Designing an antibody Fv against the cell division protein SepF

The target is SepF from Frankiaceae, possibly one domain of the full protein. In many bacteria SepF helps tether the division protein FtsZ to the membrane. The binder is an antibody Fv, a VH paired with a VL. Every structure and every outcome described here was computed; nothing was measured at the bench.

Target sequence, SepF: MSDDASPDEEALVFEVADYGDAHHAITAYRENGVVIVDYRAADEATQRRVADICTGASLARGFSPFRLATGVYFLTTGRFPTRTERQKFRD

Starting Fv, VH then VL: VH: QVQLKESGPGLVAPSQSLSITCTVSGFSLTSYAVNWVRQPPEKGLEWLGMIEDDGNTNYNSALKSRLSITKDNSKSQVFLKMNSLQTDDTARYYCAMSYSNTYFAYWGQGTLVTVSA VL: NIMMTQSPSSLAVSAGEKVTMSCKSSQSLSKSKLRSNYLAWYQQKPGQSPKLLIYWAKFQRSGVPDRFTGSGSGTDFTLTINSVQTEDLAVYYCHQFLRGHTFGGGTKLEIK

The two are predicted to dock like this:
């Protein structure tokens, strides 16, 4: 049984500790067209800055960010999050 | 601020069981996985297993029969149990945080376990 | 099981020199469309726990000096330290996380 239900659709997750990790997540977004940015473990000031950069990056590409949970953004250039991606970030 | 800290027995006799507790802060065990990794003296790192946010566990197949990982989400504690210890189980035991089965973003300081008669 | 092989096992260089070290996996660590590789690098200084340096093969973790760069894809990966400092004395480990978790045997870096 293969865990690969659809080739190459799994978005990479960037666990952000500081603004530099957020910058790298945006780079991956440009390269791959999708990324999950998880900043729940960062301090509050960092969380606000990361939320702003993720929102700006998505809007600059003509899309709205999808908030999977408080502190977790799904950035995309077309596709919606999968059921698995949504369920990993309940709340 | 994310922190993990291991607490273990230090010295264990052969054939006995090892129990180590990883106490975490700065993140929720319902949001992240915790991994166990050991390092024998002057040797490399060996992944032992993990417990995911939903409680699902995965183990190193070579050690699976001797390992059990559990947790108490409300106490922010993860528990490693290893049975039938031998002297080559002497190592520093670490816990480490990940999102699911990805890279290990934060590590504890590790706790030394010596298995000696 | 994906096996990870690091080389060299040790090396010694003078401060300011460029260092490269190799990590090879027995299977590809990439998925074809994402151009990302399921590989990380860790630094372990004497007496300390491992510290994440590089994730997804090429991204520096926050707080990691710019002199550390990760490169490679598929089965062949390189960690480069462009101008080694005395505080870089450590063992460096690669780590695959595509299927299970496997560490390489480590490369010990010493400063002459």
């Amino acid at each position: 049984m293969s865990d690969d239900a659809s080739p190459d659709e799994e978005a990479l997750v960037f666990e952000v500790a500081d603004y530099g990790d957020a910058h790298h997540a945006i780079t991956a977004y440009r390269e791959n067209g999708v990324v999950i940015v998880d900043y729940r473990a960062a301090d509050e000031a960092t969380q606000r800055r990361v939320a702003d950069i993720c929102t700006g990056a998505s809007l600059a590409r003509g899309f709205s960010p999808f908030r999977l949970a408080t502190g977790v953004y799904f950035l995309t250039t077309g596709r919606f999050p999968t059921r698995t991606e949504r369920q990993k970030f309940r709340d | 601020q994310v922190q993990l800290k291991e607490s273990g027995p230090g010295l264990v006799a052969p054939s006995q069981s090892l129990s180590i507790t990883c106490t975490v802060s700065g993140f929720s065990l319902t949001s992240y996985a915790v991994n166990w990794v050991r390092q024998p003296p002057e040797k490399g790192l060996e992944w032992l297993g993990m417990i995911e946010d939903d409680g699902n566990t995965n183990y190193n197949s070579a050690l699976k029969s001797r390992l059990s990982i559990t947790k108490d989400n409300s106490k922010s504690q993860v528990f490693l149990k290893m049975n039938s210890l031998q002297t080559d189980d002497t190592a520093r035991y670490y816990c480490a945080m990940s999102y699911s089965n990805t890279y290990f973003a934060y590590w504890g300081q590790g706790t030394l376990v010596t298995v000696s008669a | 099981n994906i096996m990870m092989t690091q080389s060299p096992s040790s090396l010694a260089v003078s401060a300011g020199e460029k260092v490269t070290m190799s990590c090879k996996s027995s299977q590809s660590l990439s998925k074809s469309k994402l151009r990302s590789n399921y590989l990380a690098w860790y630094q372990q200084k004497p007496g300390q726990s491992p510290k994440l340096l590089i994730y997804w093969a090429k991204f520096q973790r926050s707080g990691v000096p710019d002199r550390f760069t990760g490169s490679g894809s598929g089965t062949d990966f390189t960690l480069t330290i462009n101008s080694v400092q005395t505080e870089d004395l450590a063992v460096y480990y690669c780590h695959q996380f595509l299927r299970g978790h496997t560490f390489g045997g480590g490369t010990k870096l010493e400063i002459k």

Residues are numbered sequentially along each chain, not by an antibody scheme. The site on SepF combines a greasy strip, L12, V13 and F14, with a good deal of negative charge: D8, E10, E15, D18, D21, E31 and D38. Positive charge sits at one edge, in R40, K88 and R90. In the starting model, VL covered the strip with Y55, W56 and F59 and set R61 against D21, while VH reached D38 and R40 through S31 and Y32, and V13, K88 and F89 through Y99. Each trial below was made on the template, meaning the best design up to that point.

The first trial was VH Y106→K + VL Y55→D. The variant's affinity for SepF was predicted to decrease sharply, so the template stayed as it was. VH Y106, in CDR-H3, had only grazed the target's A17. VL Y55, a framework residue beside CDR-L2, had packed on F14 and hydrogen-bonded to D21. The model could not place the variant reliably, so its new contacts can't be read. One likely factor is that D55 put a negative charge near the target's D21 and gave up an aromatic surface against F14, though K106 may have contributed.

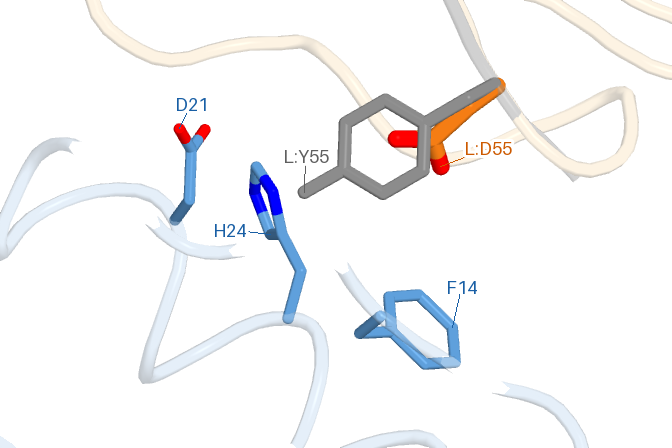
VL Y55→D near the target's F14, D21 and H24, with the old side chain in gray, the new one in orange and target residues in blue. Only one of the repeated predictions is pictured each time, with dashes for its possible hydrogen bonds; the discussion ignores those that don't recur across predictions.

Next came VH Y32→F + VL R61→K. Here's my read: probably no real difference in predicted affinity, and the template was kept. In CDR-H1, Y32 had hydrogen-bonded to the target's D38 and packed on D38 and R40. F32 lost that hydrogen bond but packed on E15, D38, R40 and A41. In CDR-L2, K61 kept the salt bridge to D21 but not R61's hydrogen bond to the backbone of E15. Probably the aromatic ring at 32 and the positive charge at 61 preserved most of what mattered.

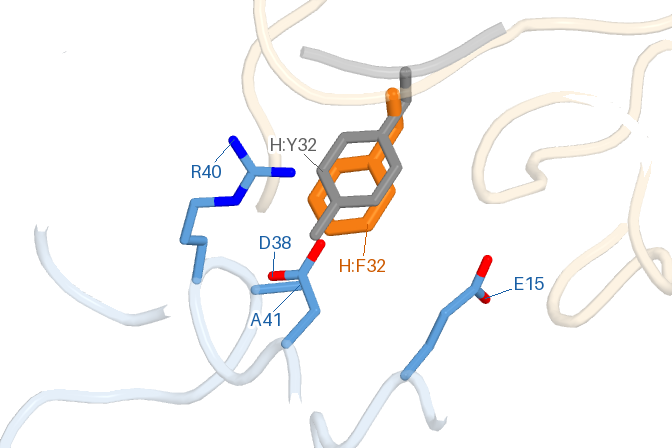
VH Y32→F beside the target's E15, D38, R40 and A41.

The following trial paired VH Y103→L + VL K58→N. After these substitutions the binder is predicted to bind far more loosely, and the template did not change. Y103, in CDR-H3, had hydrogen-bonded through its side chain to the backbone of the target's E15; K58, in CDR-L2, had formed a salt bridge with E31. The variant had no dependable modelled pose. Leucine cannot make a side-chain hydrogen bond and asparagine carries no charge, so both original interactions were probably lost. The pair can't be split.

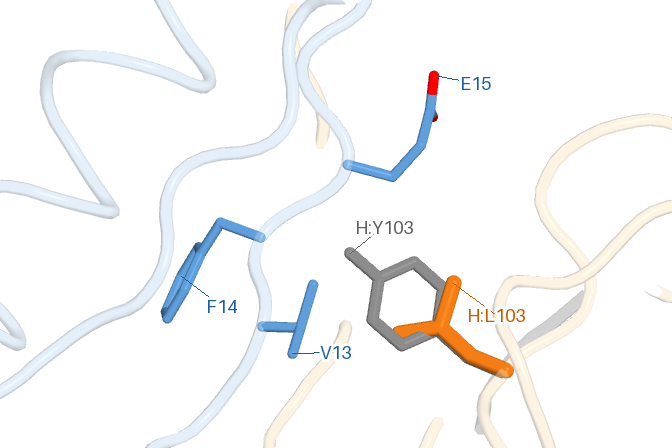
VH Y103→L laid onto the earlier design's pose, near the target's V13, F14 and E15.

Then VH S31→N + VH Y99→F was tried. For this binder, the pair is predicted to help binding, and it became the new template. In CDR-H1, S31 had made one hydrogen bond to the target's R40; N31 kept a hydrogen bond, added one from its own backbone, and packed on R40 as well. In CDR-H3, F99 held Y99's packing on V13, K88 and F89 and added E15. A larger polar side chain at 31 and a fully nonpolar ring at 99 plausibly both suited their surroundings, but the trial doesn't separate them.

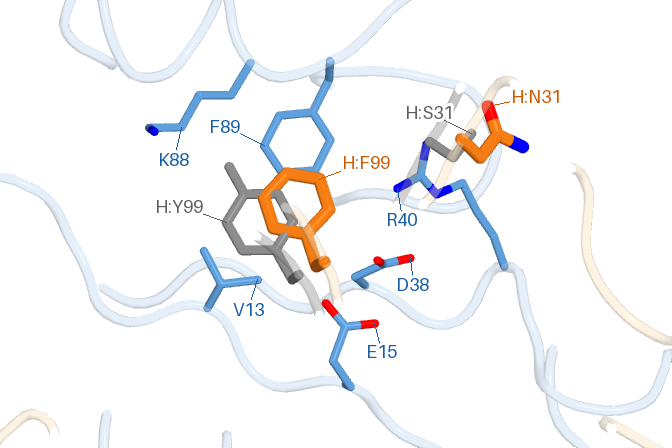
VH S31→N and Y99→F with the target's V13, E15, D38, R40, K88 and F89.

VL K31→T + VL Y55→S was assessed next; the binder was predicted to underperform the template, which was retained. K31, in CDR-L1, only brushed D8 in this template, and T31 packed on it. At position 55, serine merely grazed the target's F14, where tyrosine had packed on it and bonded to D21. New contacts to E15 from VH Y32, VH M97 and VL R61 did not make up the difference. The likeliest reason is that serine is too small to cover F14.

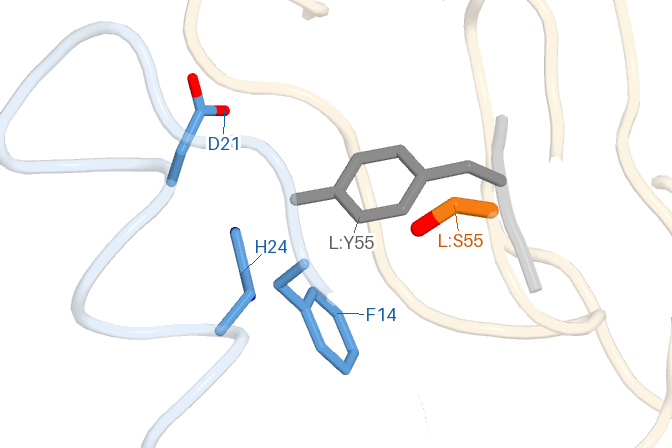
VL Y55→S near the target's F14, D21 and H24.

The next variant carried VL W56→F + VL R61→I. Its affinity for SepF was predicted to decrease markedly, and the template stood. W56, in CDR-L2, had packed on L12 and F14 and hydrogen-bonded through its side chain to the backbone of V13. R61 had held D21 by a salt bridge and reached the backbone of E15. No trustworthy pose came back. Phenylalanine cannot make W56's hydrogen bond and isoleucine cannot make R61's salt bridge, so either loss could have done the damage.

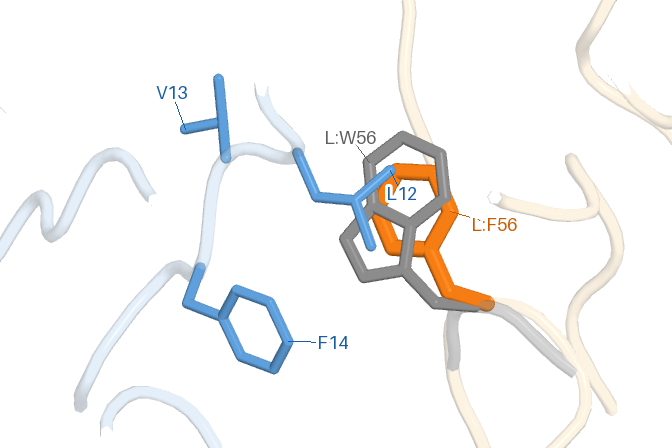
VL W56→F laid onto the earlier design's pose, near the target's L12, V13 and F14.

VH Y32→V + VH Y106→D followed. My read on this one: probably a large loss in predicted affinity, with the template unchanged. Y32 had bonded to the target's D38 and packed on D38 and A41, while Y106 still only skimmed A17. The model again gave no usable placement. Since phenylalanine at 32 had been tolerated alongside another substitution, the smaller, nonaromatic valine is a reasonable suspect. D106 also brought negative charge towards an acidic site, so the blame stays shared.

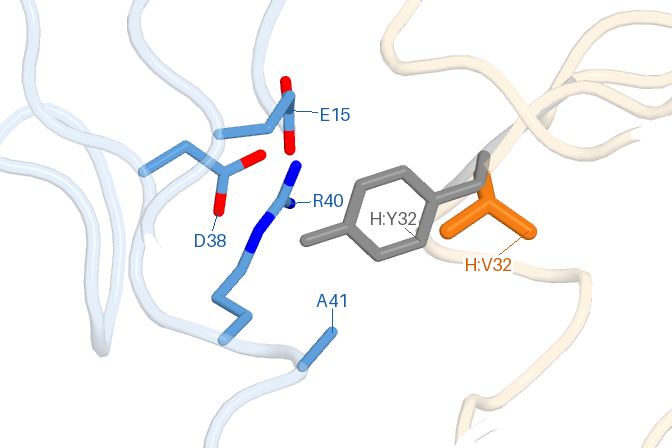
VH Y32→V laid onto the earlier design's pose, near the target's E15, D38, R40 and A41.

With VL S32→G + VL S62→Q, the binder is predicted to bind less tightly, and the template was left alone. In CDR-L1, S32 had hydrogen-bonded to the backbone of D8 and packed on it; G32 hardly met it. In CDR-L2, Q62 packed on D18 but lost serine's hydrogen bond to it, while the backbone bond to D21 survived. VH Y32 gained a hydrogen bond to E15. Glycine has no side chain to offer D8, which probably explains part of the loss.

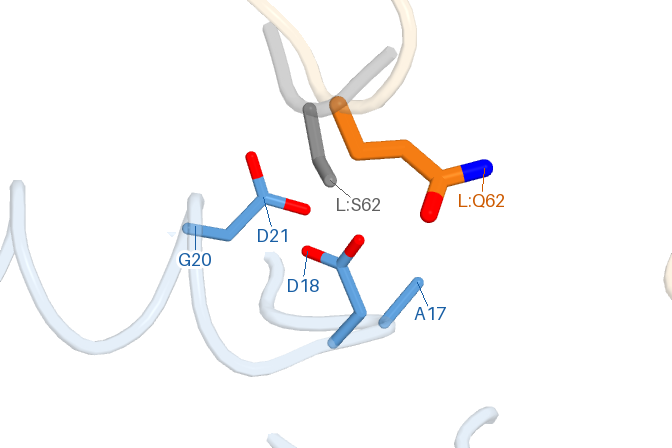
VL S62→Q beside the target's A17, D18, G20 and D21.

The next pair was VH Y103→E + VL Q60→R. For this binder, it is predicted to hinder binding severely, so the template carried on. Y103 had packed on the target's E15 and hydrogen-bonded to its backbone. Q60, in CDR-L2, had bonded to H24 through its own backbone. The variant could not be modelled with confidence. Glutamate at 103 would set like charge near E15, a plausible cause, though R60 may also have contributed.

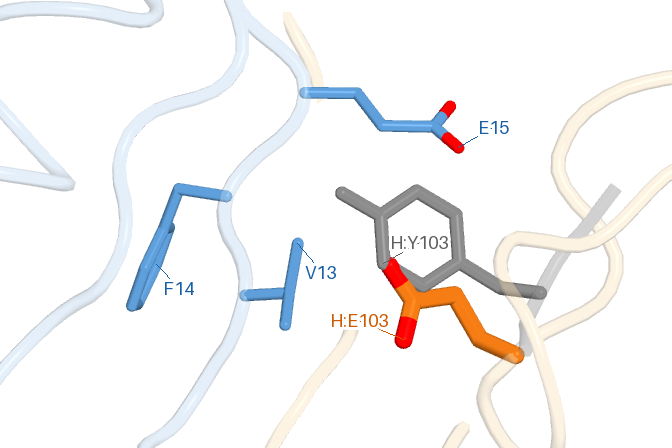
VH Y103→E near the target's V13, F14 and E15.

VH F99→R + VL R61→Y was assessed next; the binder was predicted to fall far below the template, which remained in place. F99 had packed on V13, E15, K88 and F89, and R61 had bridged to D21. No reliable contacts could be read from the variant. Arginine at 99 brought positive charge close to the target's K88, and tyrosine at 61 removed the positive charge facing D21. Either may have been costly.

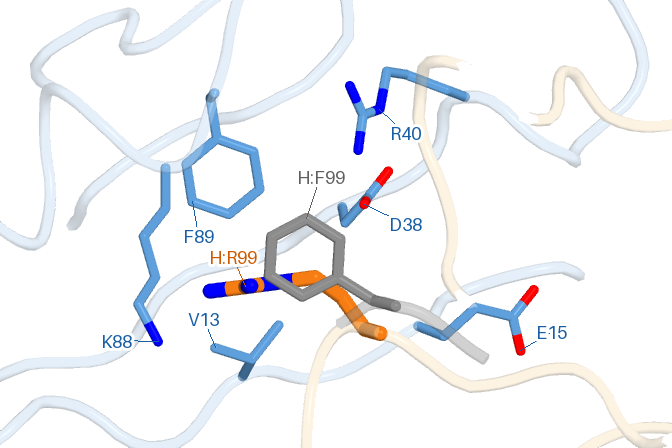
VH F99→R near the target's V13, E15, D38, R40, K88 and F89.

In the next trial, VH F99→Y + VL Q60→R, the variant's affinity for SepF was predicted to decrease, and the template was not replaced. Y99 kept its packing on the target's V13 and F89 but lost E15 and K88. R60 kept the backbone bond to H24. Elsewhere, VL S32 let go of D8, and VH Y103 no longer packed on E15. The thinner contact at 99 may account for some of the drop, but a share belonging to R60 can't be ruled out.

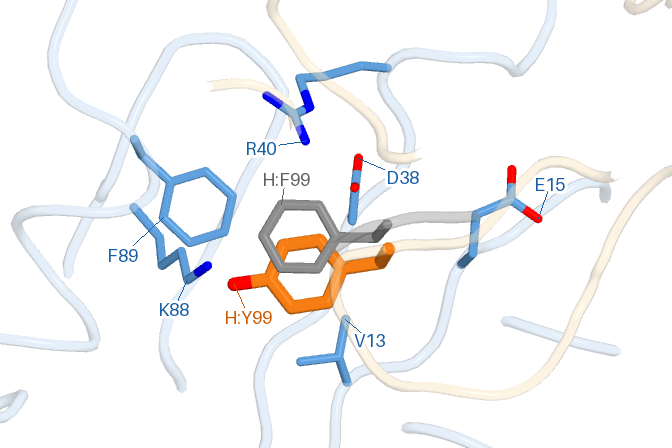
VH F99→Y near the target's V13, E15, D38, R40, K88 and F89.

VL L34→M + VL R61→H came next, and my read is probably a loss in predicted affinity; the template held. In CDR-L1, L34 had packed on N32 and V34 of the target; M34 packed on E9 and N32. H61 only grazed D21, with R61's salt bridge and its bond to the backbone of E15 both gone. Histidine is shorter than arginine and often uncharged, so position 61 is the likelier source of the loss.

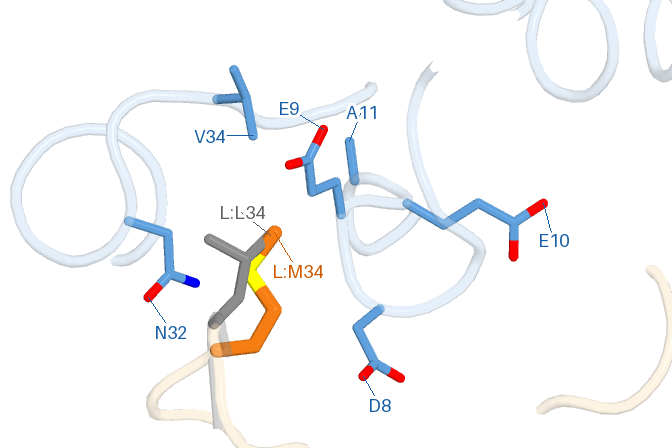
VL L34→M near the target's D8, E9, E10, A11, N32 and V34.

After VL S32→N + VL Y55→I, the binder is predicted to bind more tightly, and this variant became the template. N32 touched D8, E9 and E10 only lightly, in place of serine's firmer hold on D8. I55 gave up the hydrogen bond to D21 but still packed on F14. VL K31 now bridged to E10 and VL R61 to E15, while some packing on E15 and H24 disappeared. Isoleucine's nonpolar bulk probably suited F14, but N32's share is unknown.

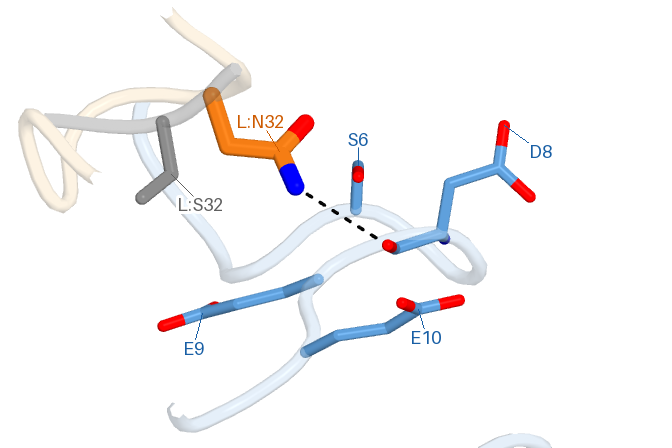
VL S32→N near the target's S6, D8, E9 and E10.

VL K33→H + VL W56→Y was then tried. For this binder, the pair is predicted to be binding-neutral, and the template was kept. K33, in CDR-L1, had scarcely met D3, and H33 made no lasting contact with the target. Y56 reproduced W56's packing on L12, V13 and F14 and its side-chain hydrogen bond to the backbone of V13. Tyrosine is also aromatic with a polar group, which probably let it stand in for tryptophan.

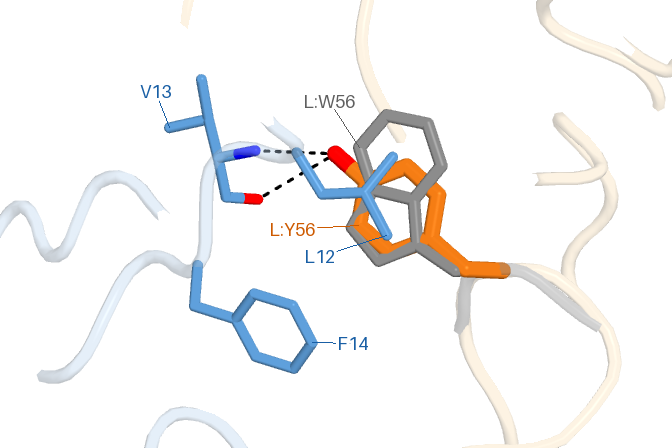
VL W56→Y near the target's L12, V13 and F14.

VH G26→Y + VL F59→L was the next pair assessed; the binder was predicted to underperform the template by a wide margin, so the template stayed. Position 26, in CDR-H1, only brushed A41 before and after. In CDR-L2, F59 had packed on F14, T27 and A28, whereas L59 kept only F14. The K31 bridge to E10 and W56's bond to V13 also vanished. Leucine's smaller surface is a plausible cause, though these contacts alone hardly explain so large a fall.

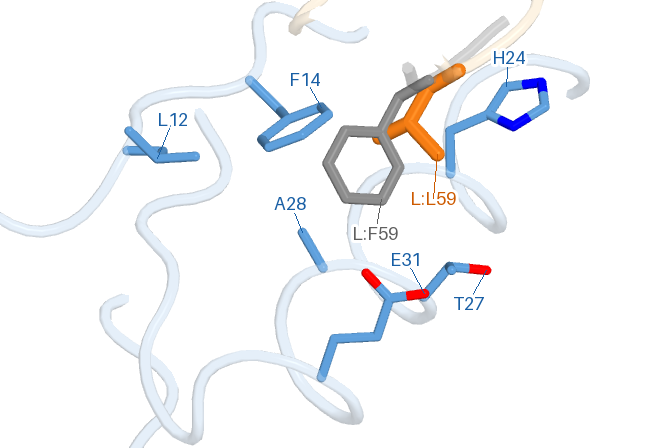
VL F59→L near the target's L12, F14, H24, T27, A28 and E31.

Next was VH F99→T + VL K33→H. The variant's affinity for SepF was predicted to increase, and it became the template. T99 still packed on the target's V13 and F89, gave up K88, and gained packing and a hydrogen bond with D38. H33 again had no steady partner. VH Y32 picked up R40 and the backbone of A41. Threonine is small yet polar, which may have let it serve both the greasy and the acidic neighbors.

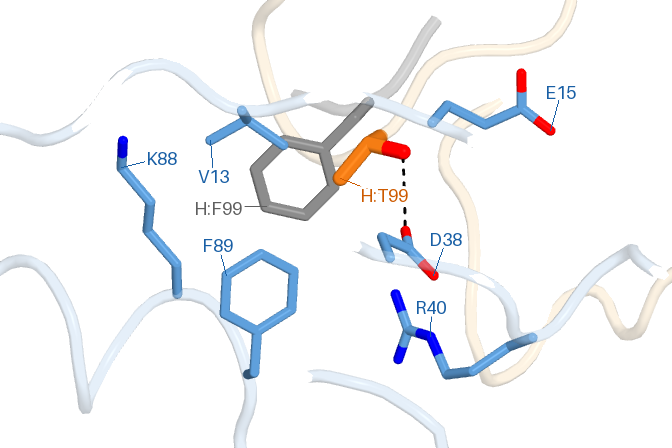
VH F99→T near the target's V13, E15, D38, R40, K88 and F89.

Then came VL Y38→W + VL R61→H. My read: probably a loss in predicted affinity, which left the template standing. In CDR-L1, Y38 had hydrogen-bonded to the target's E10; W38 packed on it instead. R61 had bridged to both E15 and D21, and H61 only grazed them. Losing a dependable positive charge between two acids is the likeliest reason, with W38 a possible contributor.

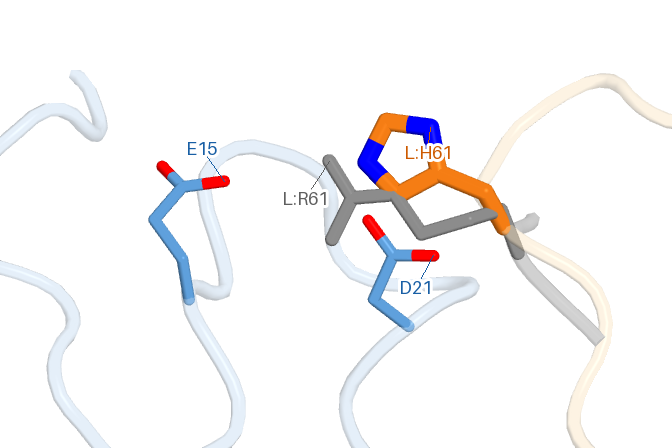
VL R61→H near the target's E15 and D21.

The best design overall was therefore the one with VH N31 and T99 and VL N32, H33 and I55, predicted to bind far better than the start: VH: QVQLKESGPGLVAPSQSLSITCTVSGFSLTNYAVNWVRQPPEKGLEWLGMIEDDGNTNYNSALKSRLSITKDNSKSQVFLKMNSLQTDDTARYYCAMSTSNTYFAYWGQGTLVTVSA VL: NIMMTQSPSSLAVSAGEKVTMSCKSSQSLSKNHLRSNYLAWYQQKPGQSPKLLIIWAKFQRSGVPDRFTGSGSGTDFTLTINSVQTEDLAVYYCHQFLRGHTFGGGTKLEIK

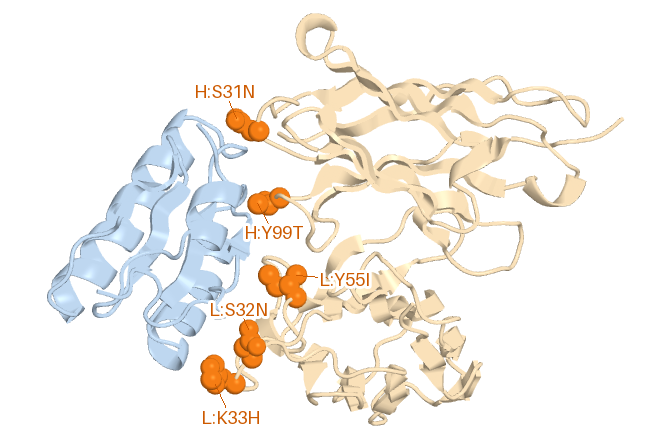
The whole final complex, with SepF in pale blue, the Fv in pale orange and the side chains that differ from the start as orange spheres.

What this target wants, as far as the predictions go, is an anchor on its greasy strip surrounded by well-placed charge and hydrogen bonds. On VL, position 55 favors a side chain with nonpolar surface for F14; isoleucine and tyrosine served, while variants with serine or aspartate fell. Position 56 favors an aromatic ring that can also hydrogen-bond to the backbone of V13, as tryptophan and tyrosine do. Phenylalanine at 59 looks worth keeping. Position 61 wants firm positive charge for E15 and D21: lysine was tolerated, but every variant with histidine, isoleucine or tyrosine there lost ground. K58, facing E31, is best left alone, though its one substitution was never isolated.

On VH, position 32 favors an aromatic ring near D38 and R40, and Y103 is best kept for its bond to the backbone of E15. At 31, asparagine is favored for R40. Position 99 is subtler: phenylalanine and then threonine accompanied gains, while tyrosine and arginine accompanied losses, so fit may matter more there than polarity alone. At 106, neither lysine nor aspartate fared well, and the retained tyrosine came to bond with E15 in the final model.

The predictions advise against adding negative charge near E15 and D21, shrinking the side chains that cover F14, or trading away R61. Because substitutions always came in pairs, these lessons rest on patterns across trials, and single-substitution tests would be the natural next check.